Side-chain preferences of a nanobody against ribosomal protein uS8c

The nanobody covers a surface of the seed-plant small ribosomal subunit protein uS8c where helix and strand lie side by side, mixing charged and polar side chains with a few aliphatic ones. All structures here are computed rather than measured, as is every judgement that a substitution strengthens, weakens or preserves binding.

Target sequence: MDTIANLITSIRNAYIVDKKIVRVTATRTNENIGRILLQEGFIKSIREHKDGQKSFLIFTLKYRKKKEKRITLKRISKPGRKIYSDFPNMPKVLGGMGIAIVSTSRGIMTDREARQKKIGGEILCYVW

Starting nanobody sequence: AVQLQASGGGFVQPGGSLRLSCAASGFTFSTYIMGWFRQAPGKEREFVSAIWRTGAFIYYADSVKGRFTISRDNSKNTVYLQMNSLRAEDTATYYCAAAKTLTPRMREEREYDYWGQGTQVTVSS

Predicted complex (target, then binder):
Amino acid sequence: MDTIANLITSIRNAYIVDKKIVRVTATRTNENIGRILLQEGFIKSIREHKDGQKSFLIFTLKYRKKKEKRITLKRISKPGRKIYSDFPNMPKVLGGMGIAIVSTSRGIMTDREARQKKIGGEILCYVW
Amino acid sequence: AVQLQASGGGFVQPGGSLRLSCAASGFTFSTYIMGWFRQAPGKEREFVSAIWRTGAFIYYADSVKGRFTISRDNSKNTVYLQMNSLRAEDTATYYCAAAKTLTPRMREEREYDYWGQGTQVTVSS
């Protein structure tokens, strides 16, 4: 869970200083969230960089200053207060234009994937 | 010098199986996406499959999905392609490739930085 807060903060800080990239620890959680962000079109690319024995993921952010706002991530579930939903009641973010990232027994996935698989889980964050 | 050495091709009857291997050197294998492409005579090179550095994400062309399985062994710097239920249209030279960056366009050959020389697969009755 601390990994998600760090990821959100890193993305926000990169946008504040107009950086095109975000560097985060290459954890399973960050890989899965990064894949979802890439798959859903919120970031341009992902690559890995090793620094000694530690591995990092480099996300290339999208900047479209003319017509689209920067992506927004809102943490929902926190270590001291976890938020769960079953698949029928899982909220749609911005009427379906955004996503919820959900941790399920079958892995981290979008709200759409969770509904398709008919499984519920912990809502980690919203992305729009 | 970067090398991708593909092997394991050969002649096989329709319905048969082959396992291709691609041994890599000259770069940090465990940080690269590995892919397989193929090219039949007179045709353009086409995407077959790709696998993320950890194996967590795998992509297949529709024409091979369910019949081919990609895998990797980072301790041996090797990517594999298990080809089952082979058909005549699978006849091609199979090339392995490596890419540093994951994008939505991993089916496109221009996304790949390094290429092997290929191994021939021939499926004939």

Numbering is sequential along each chain. The target presents Arg28, Glu31, Asn32, Arg35 and Leu38 on its helical side, and Lys44 to Glu48, Lys50 and Leu57 on its strands. Each candidate derives from the template, the best design so far, initially the starting nanobody.

With Thr31Gly, Arg53Lys and Thr103Asn in place, the target is predicted to be engaged far worse than by the template. In the template, Thr31 of CDR1 rests against target Glu48 and Lys50, Arg53 of CDR2 forms salt bridges with target Glu31 and Glu48, and Thr103 of CDR3 only grazes the surface. The candidate cannot be placed reliably, and no single substitution can be blamed.

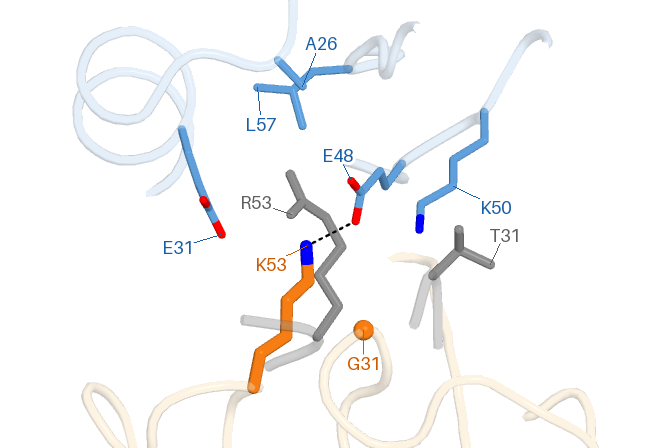
Arg53Lys and Thr31Gly near target Glu31, Glu48 and Lys50, with old side chains gray, new ones orange and target residues blue. Throughout, dashed lines are the polar contacts of just the one model drawn; the description keeps to bonds found in a majority of the models.

A candidate carrying Lys100Trp in CDR3 falls far short of the template in predicted binding. Lys100 hydrogen-bonds to the backbone of target Glu48. A rigid indole plausibly cannot reproduce the reach of that flexible amine, although there is no dependable pose to confirm this.

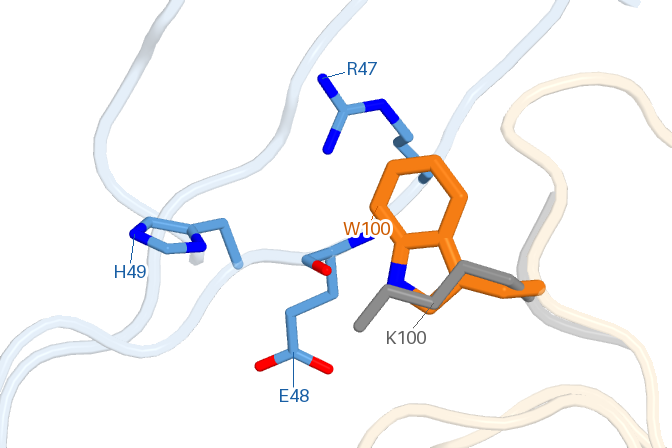
Lys100Trp laid onto the template's pose, beside target Arg47, Glu48 and His49.

In the presence of Arg53Phe, Phe57Asn and Thr101Glu, modelled binding appears enhanced. Position 53 gives up its salt bridges and lays a ring against target Ile46, Arg47, Glu48 and Leu57. Also in CDR2, Phe57's packing against target Glu31 and Arg35 gives way to hydrogen bonds from Asn57 to both and to Asn32. In CDR3, Glu101 hydrogen-bonds to target Ser45, which threonine only brushes, while binder Trp52 gains packing against target Glu31 and Arg35. An aromatic ring may suit the strands' hydrocarbon surfaces and an amide the polar helix, but the contributions cannot be separated. This candidate becomes the template.

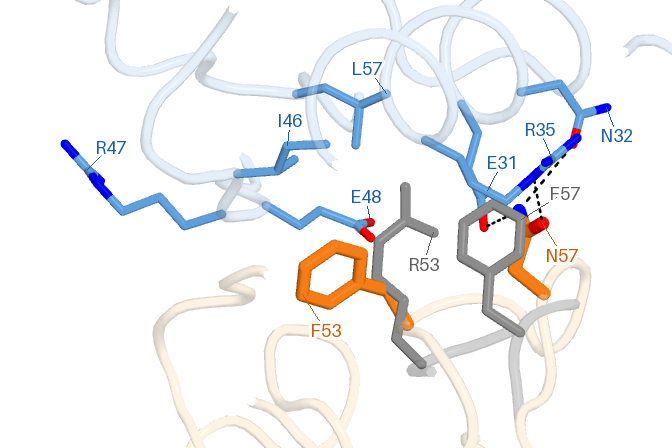
Arg53Phe and Phe57Asn among target Glu31, Asn32, Arg35, Ile46, Arg47, Glu48 and Leu57.

With Trp52Gln and Leu102Trp, predicted engagement is far poorer than the template's. Trp52 of CDR2 spans target Glu31, Arg35 and Ile46, while Leu102 of CDR3 nestles against target Leu38 and Ile46 and shares a backbone hydrogen bond with the latter. No trustworthy pose emerges; lost aromatic surface, crowding at position 102, or both could be responsible.

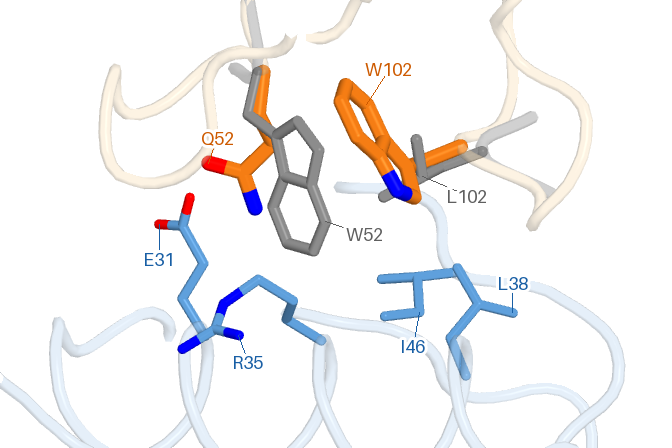
Leu102Trp and Trp52Gln laid onto the template's pose, near target Glu31, Arg35, Leu38 and Ile46.

The binder carrying Glu101Asp roughly matches the template in computed binding. The shorter acid exchanges the hydrogen bond and packing at target Ser45 for a salt bridge with target Arg47. The trade appears even, and the template keeps Glu101.

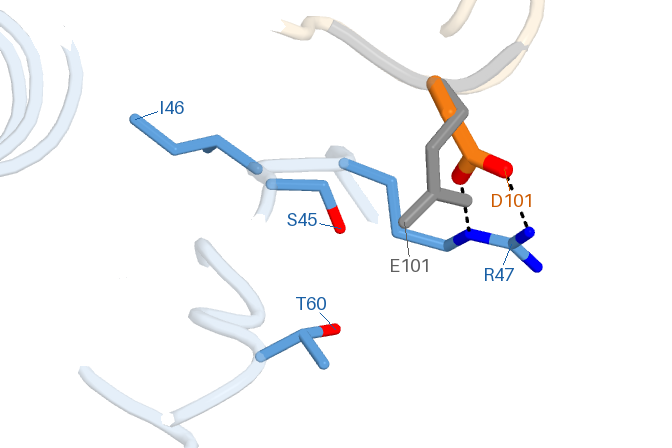
Glu101Asp beside target Ser45, Ile46 and Arg47.

In the presence of Phe53Ser and Leu102Tyr, predicted binding is greatly diminished. Serine removes the ring that covers the target's strands, and tyrosine puts a larger, more polar group where leucine meets target Leu38 and Ile46. Either could undermine the packing, but the candidate's placement is too uncertain to tell.

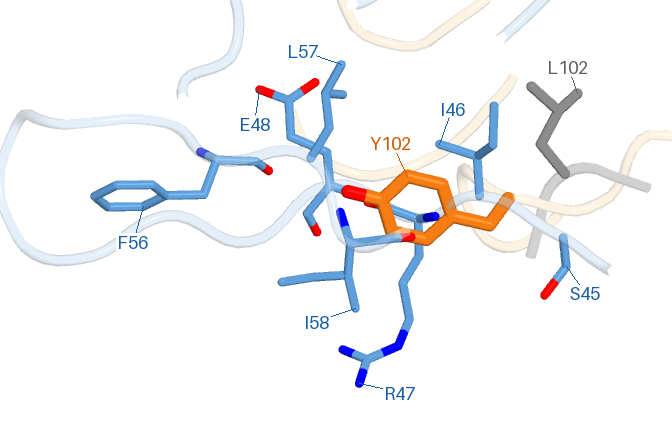
Leu102Tyr laid onto the template's pose, with target Ser45, Ile46, Arg47 and Leu57.

With Thr31Ile, Trp52Tyr and Phe53Tyr in place, the target is expected to be engaged much less well than by the template. Position 31 loses its hydroxyl beside target Glu48 and Lys50, the ring at 52 shrinks, and the ring near target Leu57 acquires a hydroxyl. Without a credible pose the cause stays open, though keeping positions 52 and 53 aromatic is not enough here.

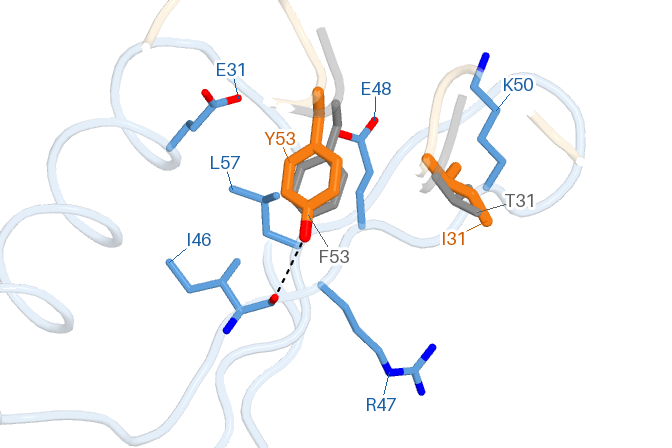
Phe53Tyr and Thr31Ile near target Ile46, Glu48, Lys50 and Leu57.

A candidate bearing Thr31Asn and Thr54Asn is predicted to underperform the template. Asn31 hydrogen-bonds to the backbone of target Lys50, replacing threonine's packing against Glu48 and Lys50. In CDR2, Asn54 retains threonine's hydrogen bond to target Glu31, but binder Asn57 loses its own bond to that glutamate. The new backbone contact apparently does not repay these losses.

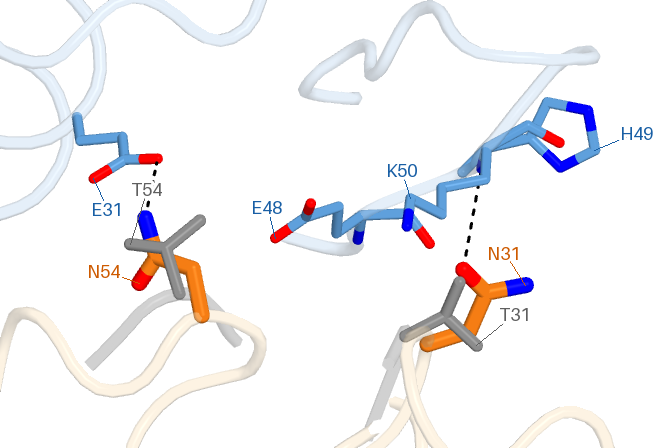
Thr31Asn and Thr54Asn with target Glu31, Glu48 and Lys50.

When Lys100Glu and Glu101Thr are present, modelled binding appears diminished. Lys100 only skims the strands in this template, and Glu100 scarcely reaches target Arg47. Threonine at 101 forfeits the hydrogen bond and packing at target Ser45, a plausible cost, although the charge reversal at 100 may also contribute.

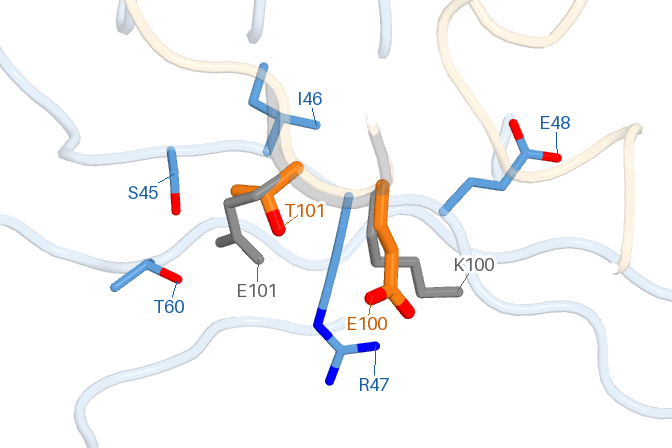
Glu101Thr and Lys100Glu alongside target Ser45, Ile46, Arg47 and Glu48.

With Lys100Tyr in place, predicted engagement is worse than the template's. Tyrosine lies against target Arg47 and hydrogen-bonds to it, whereas lysine makes little contact. These added contacts do not explain the decline.

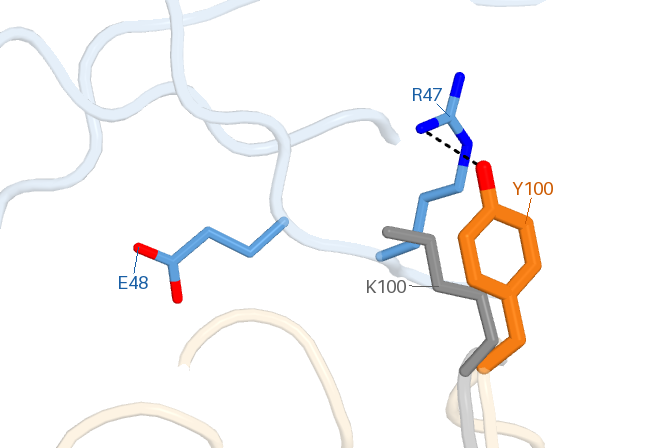
Lys100Tyr beside target Arg47 and Glu48.

The binder carrying Trp52Tyr, Leu102Phe and Pro104Leu falls far below the template in computed binding. Tyr52 retains only a glancing contact with target Glu31. Phe102 lies against target Arg35, Leu38 and Ile46 but lacks the backbone hydrogen bond, and Leu104 in CDR3 extends proline's contact with target Leu38 to Gln39. The nanobody shifts, gaining CDR2 contacts with target Arg28 and Glu31, while binder Thr31, Phe53 and Glu101 lose interactions with target Lys50, Arg47 and Ser45, respectively. Extra bulk in CDR3 and a smaller ring at 52 may together tip it away from the strands.

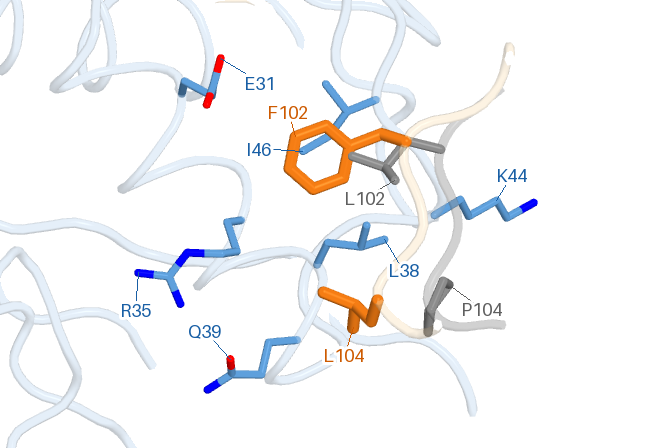
Leu102Phe and Pro104Leu near target Arg35, Leu38, Gln39 and Ile46.

In the presence of Thr54Ser, predicted binding is enhanced. Serine preserves the hydrogen bond to target Glu31, and binder Asn57 gains packing against target Arg35. Removing threonine's methyl group may let CDR2 settle more closely on the helix while keeping the useful hydroxyl. Ser54 is carried into the template.

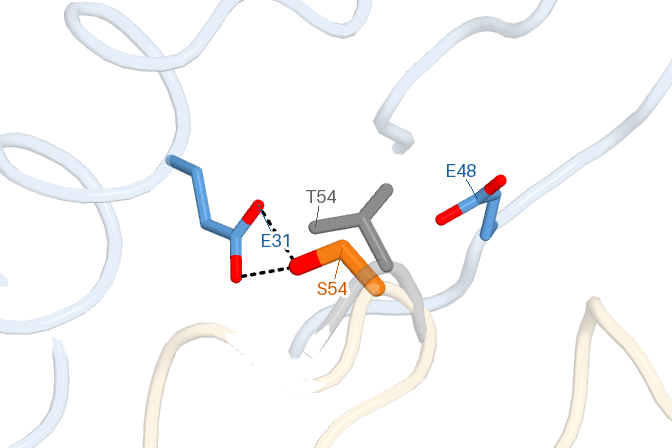
Thr54Ser with target Glu31 and Glu48.

With Ala56His and Glu101Gln in place, the target is predicted to be engaged better than by the template. His56 of CDR2 rests against target Arg28, as alanine does, but offers a broader surface. Gln101 keeps the hydrogen bond to target Ser45, while giving up the packing against Ser45 and Arg47 and the Arg47 salt bridge that glutamate makes in this template. Binder Phe53 and Lys100 also lose packing against target Ile46 and Arg47, respectively. The contacts do not readily explain the gain, but they suggest that the salt bridge is dispensable. Both substitutions enter the template.

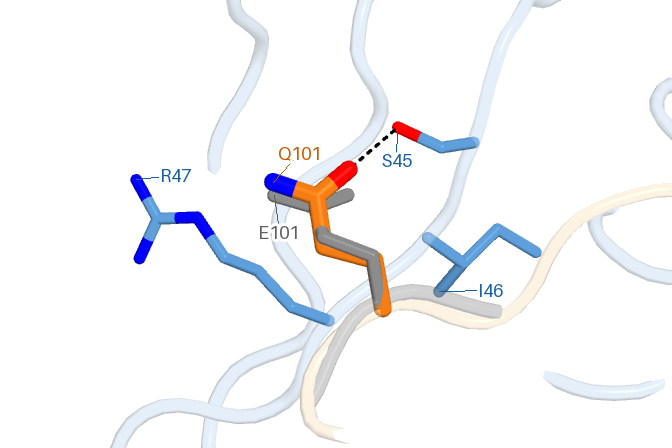
Glu101Gln beside target Ser45, Ile46 and Arg47.

A candidate carrying Ile33Val, His56Val and Asn57Tyr underperforms the template in modelled binding. Position 33 of CDR1 makes no persistent target contact with either side chain. Val56 loses touch with target Arg28, and Tyr57 hydrogen-bonds to target Asn32 and Arg35 but no longer to Glu31. Elsewhere, binder Phe53 trades target Leu57 for Ile46, and Gln101 adds packing against target Ser45. The losses along the helix may outweigh these gains.

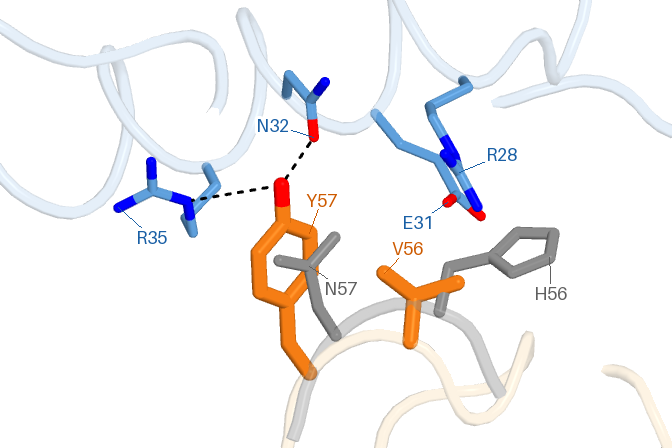
Asn57Tyr and His56Val among target Arg28, Glu31, Asn32 and Arg35.

In the presence of Thr31Tyr, computed binding appears diminished. Tyrosine still lies against target Lys50 but loses threonine's packing with target Glu48, which suggests that a compact side chain is better shaped to meet both.

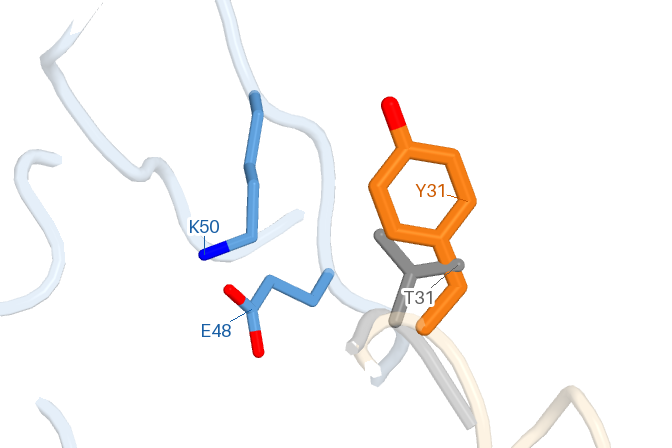
Thr31Tyr beside target Glu48 and Lys50.

With Thr31Asp and Lys100Phe in place, predicted engagement is far worse than the template's. Asp31 hardly meets target Glu48 and Lys50, perhaps because the glutamate repels it. Phe100 leans on target Arg47, which lysine only grazes, and binder Phe53 again exchanges target Leu57 for Ile46. Either substitution could contribute to the decline.

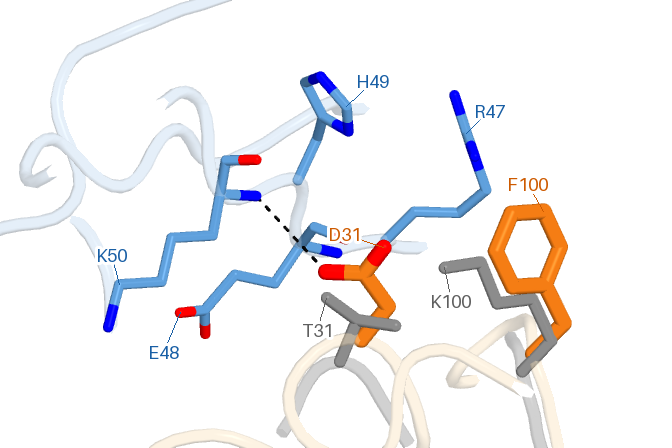
Thr31Asp and Lys100Phe near target Arg47, Glu48 and Lys50.

The best design overall combines Arg53Phe, Thr54Ser, Ala56His, Phe57Asn and Thr101Gln, and is predicted to bind far better than the starting nanobody.

Final nanobody sequence: AVQLQASGGGFVQPGGSLRLSCAASGFTFSTYIMGWFRQAPGKEREFVSAIWFSGHNIYYADSVKGRFTISRDNSKNTVYLQMNSLRAEDTATYYCAAAKQLTPRMREEREYDYWGQGTQVTVSS

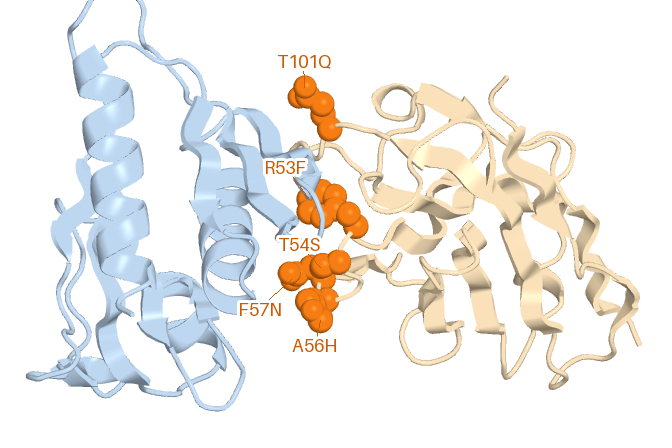
The whole final complex, with the target pale blue, the binder pale orange and side chains that differ from the start as orange spheres.

The predictions favor a binder with a hydrophobic centre: Trp52 across target Glu31, Arg35 and Ile46, Phe53 over target Arg47, Glu48 and Leu57, and Leu102 and Pro104 against target Leu38, with Leu102 also pairing with the backbone of target Ile46. Around this centre they favor modest, uncharged hydrogen-bonding groups, namely Ser54 for target Glu31, Asn57 for target Glu31, Asn32 and Arg35, and Gln101 for target Ser45, although an acid also serves at 101. His56 covers target Arg28, and compact Thr31 meets both target Glu48 and Lys50.

They disfavor a bulky or acidic residue at 31, an aromatic replacement for Lys100, a smaller side chain at 52 and a ring at 102. Of these, only tyrosine at 31 and the aromatics at 100 have support from single substitutions; the rest is inferred from combinations. On this charged surface, predicted binding seems to depend more on close fit and well-placed hydrogen bonds than on salt bridges or added bulk.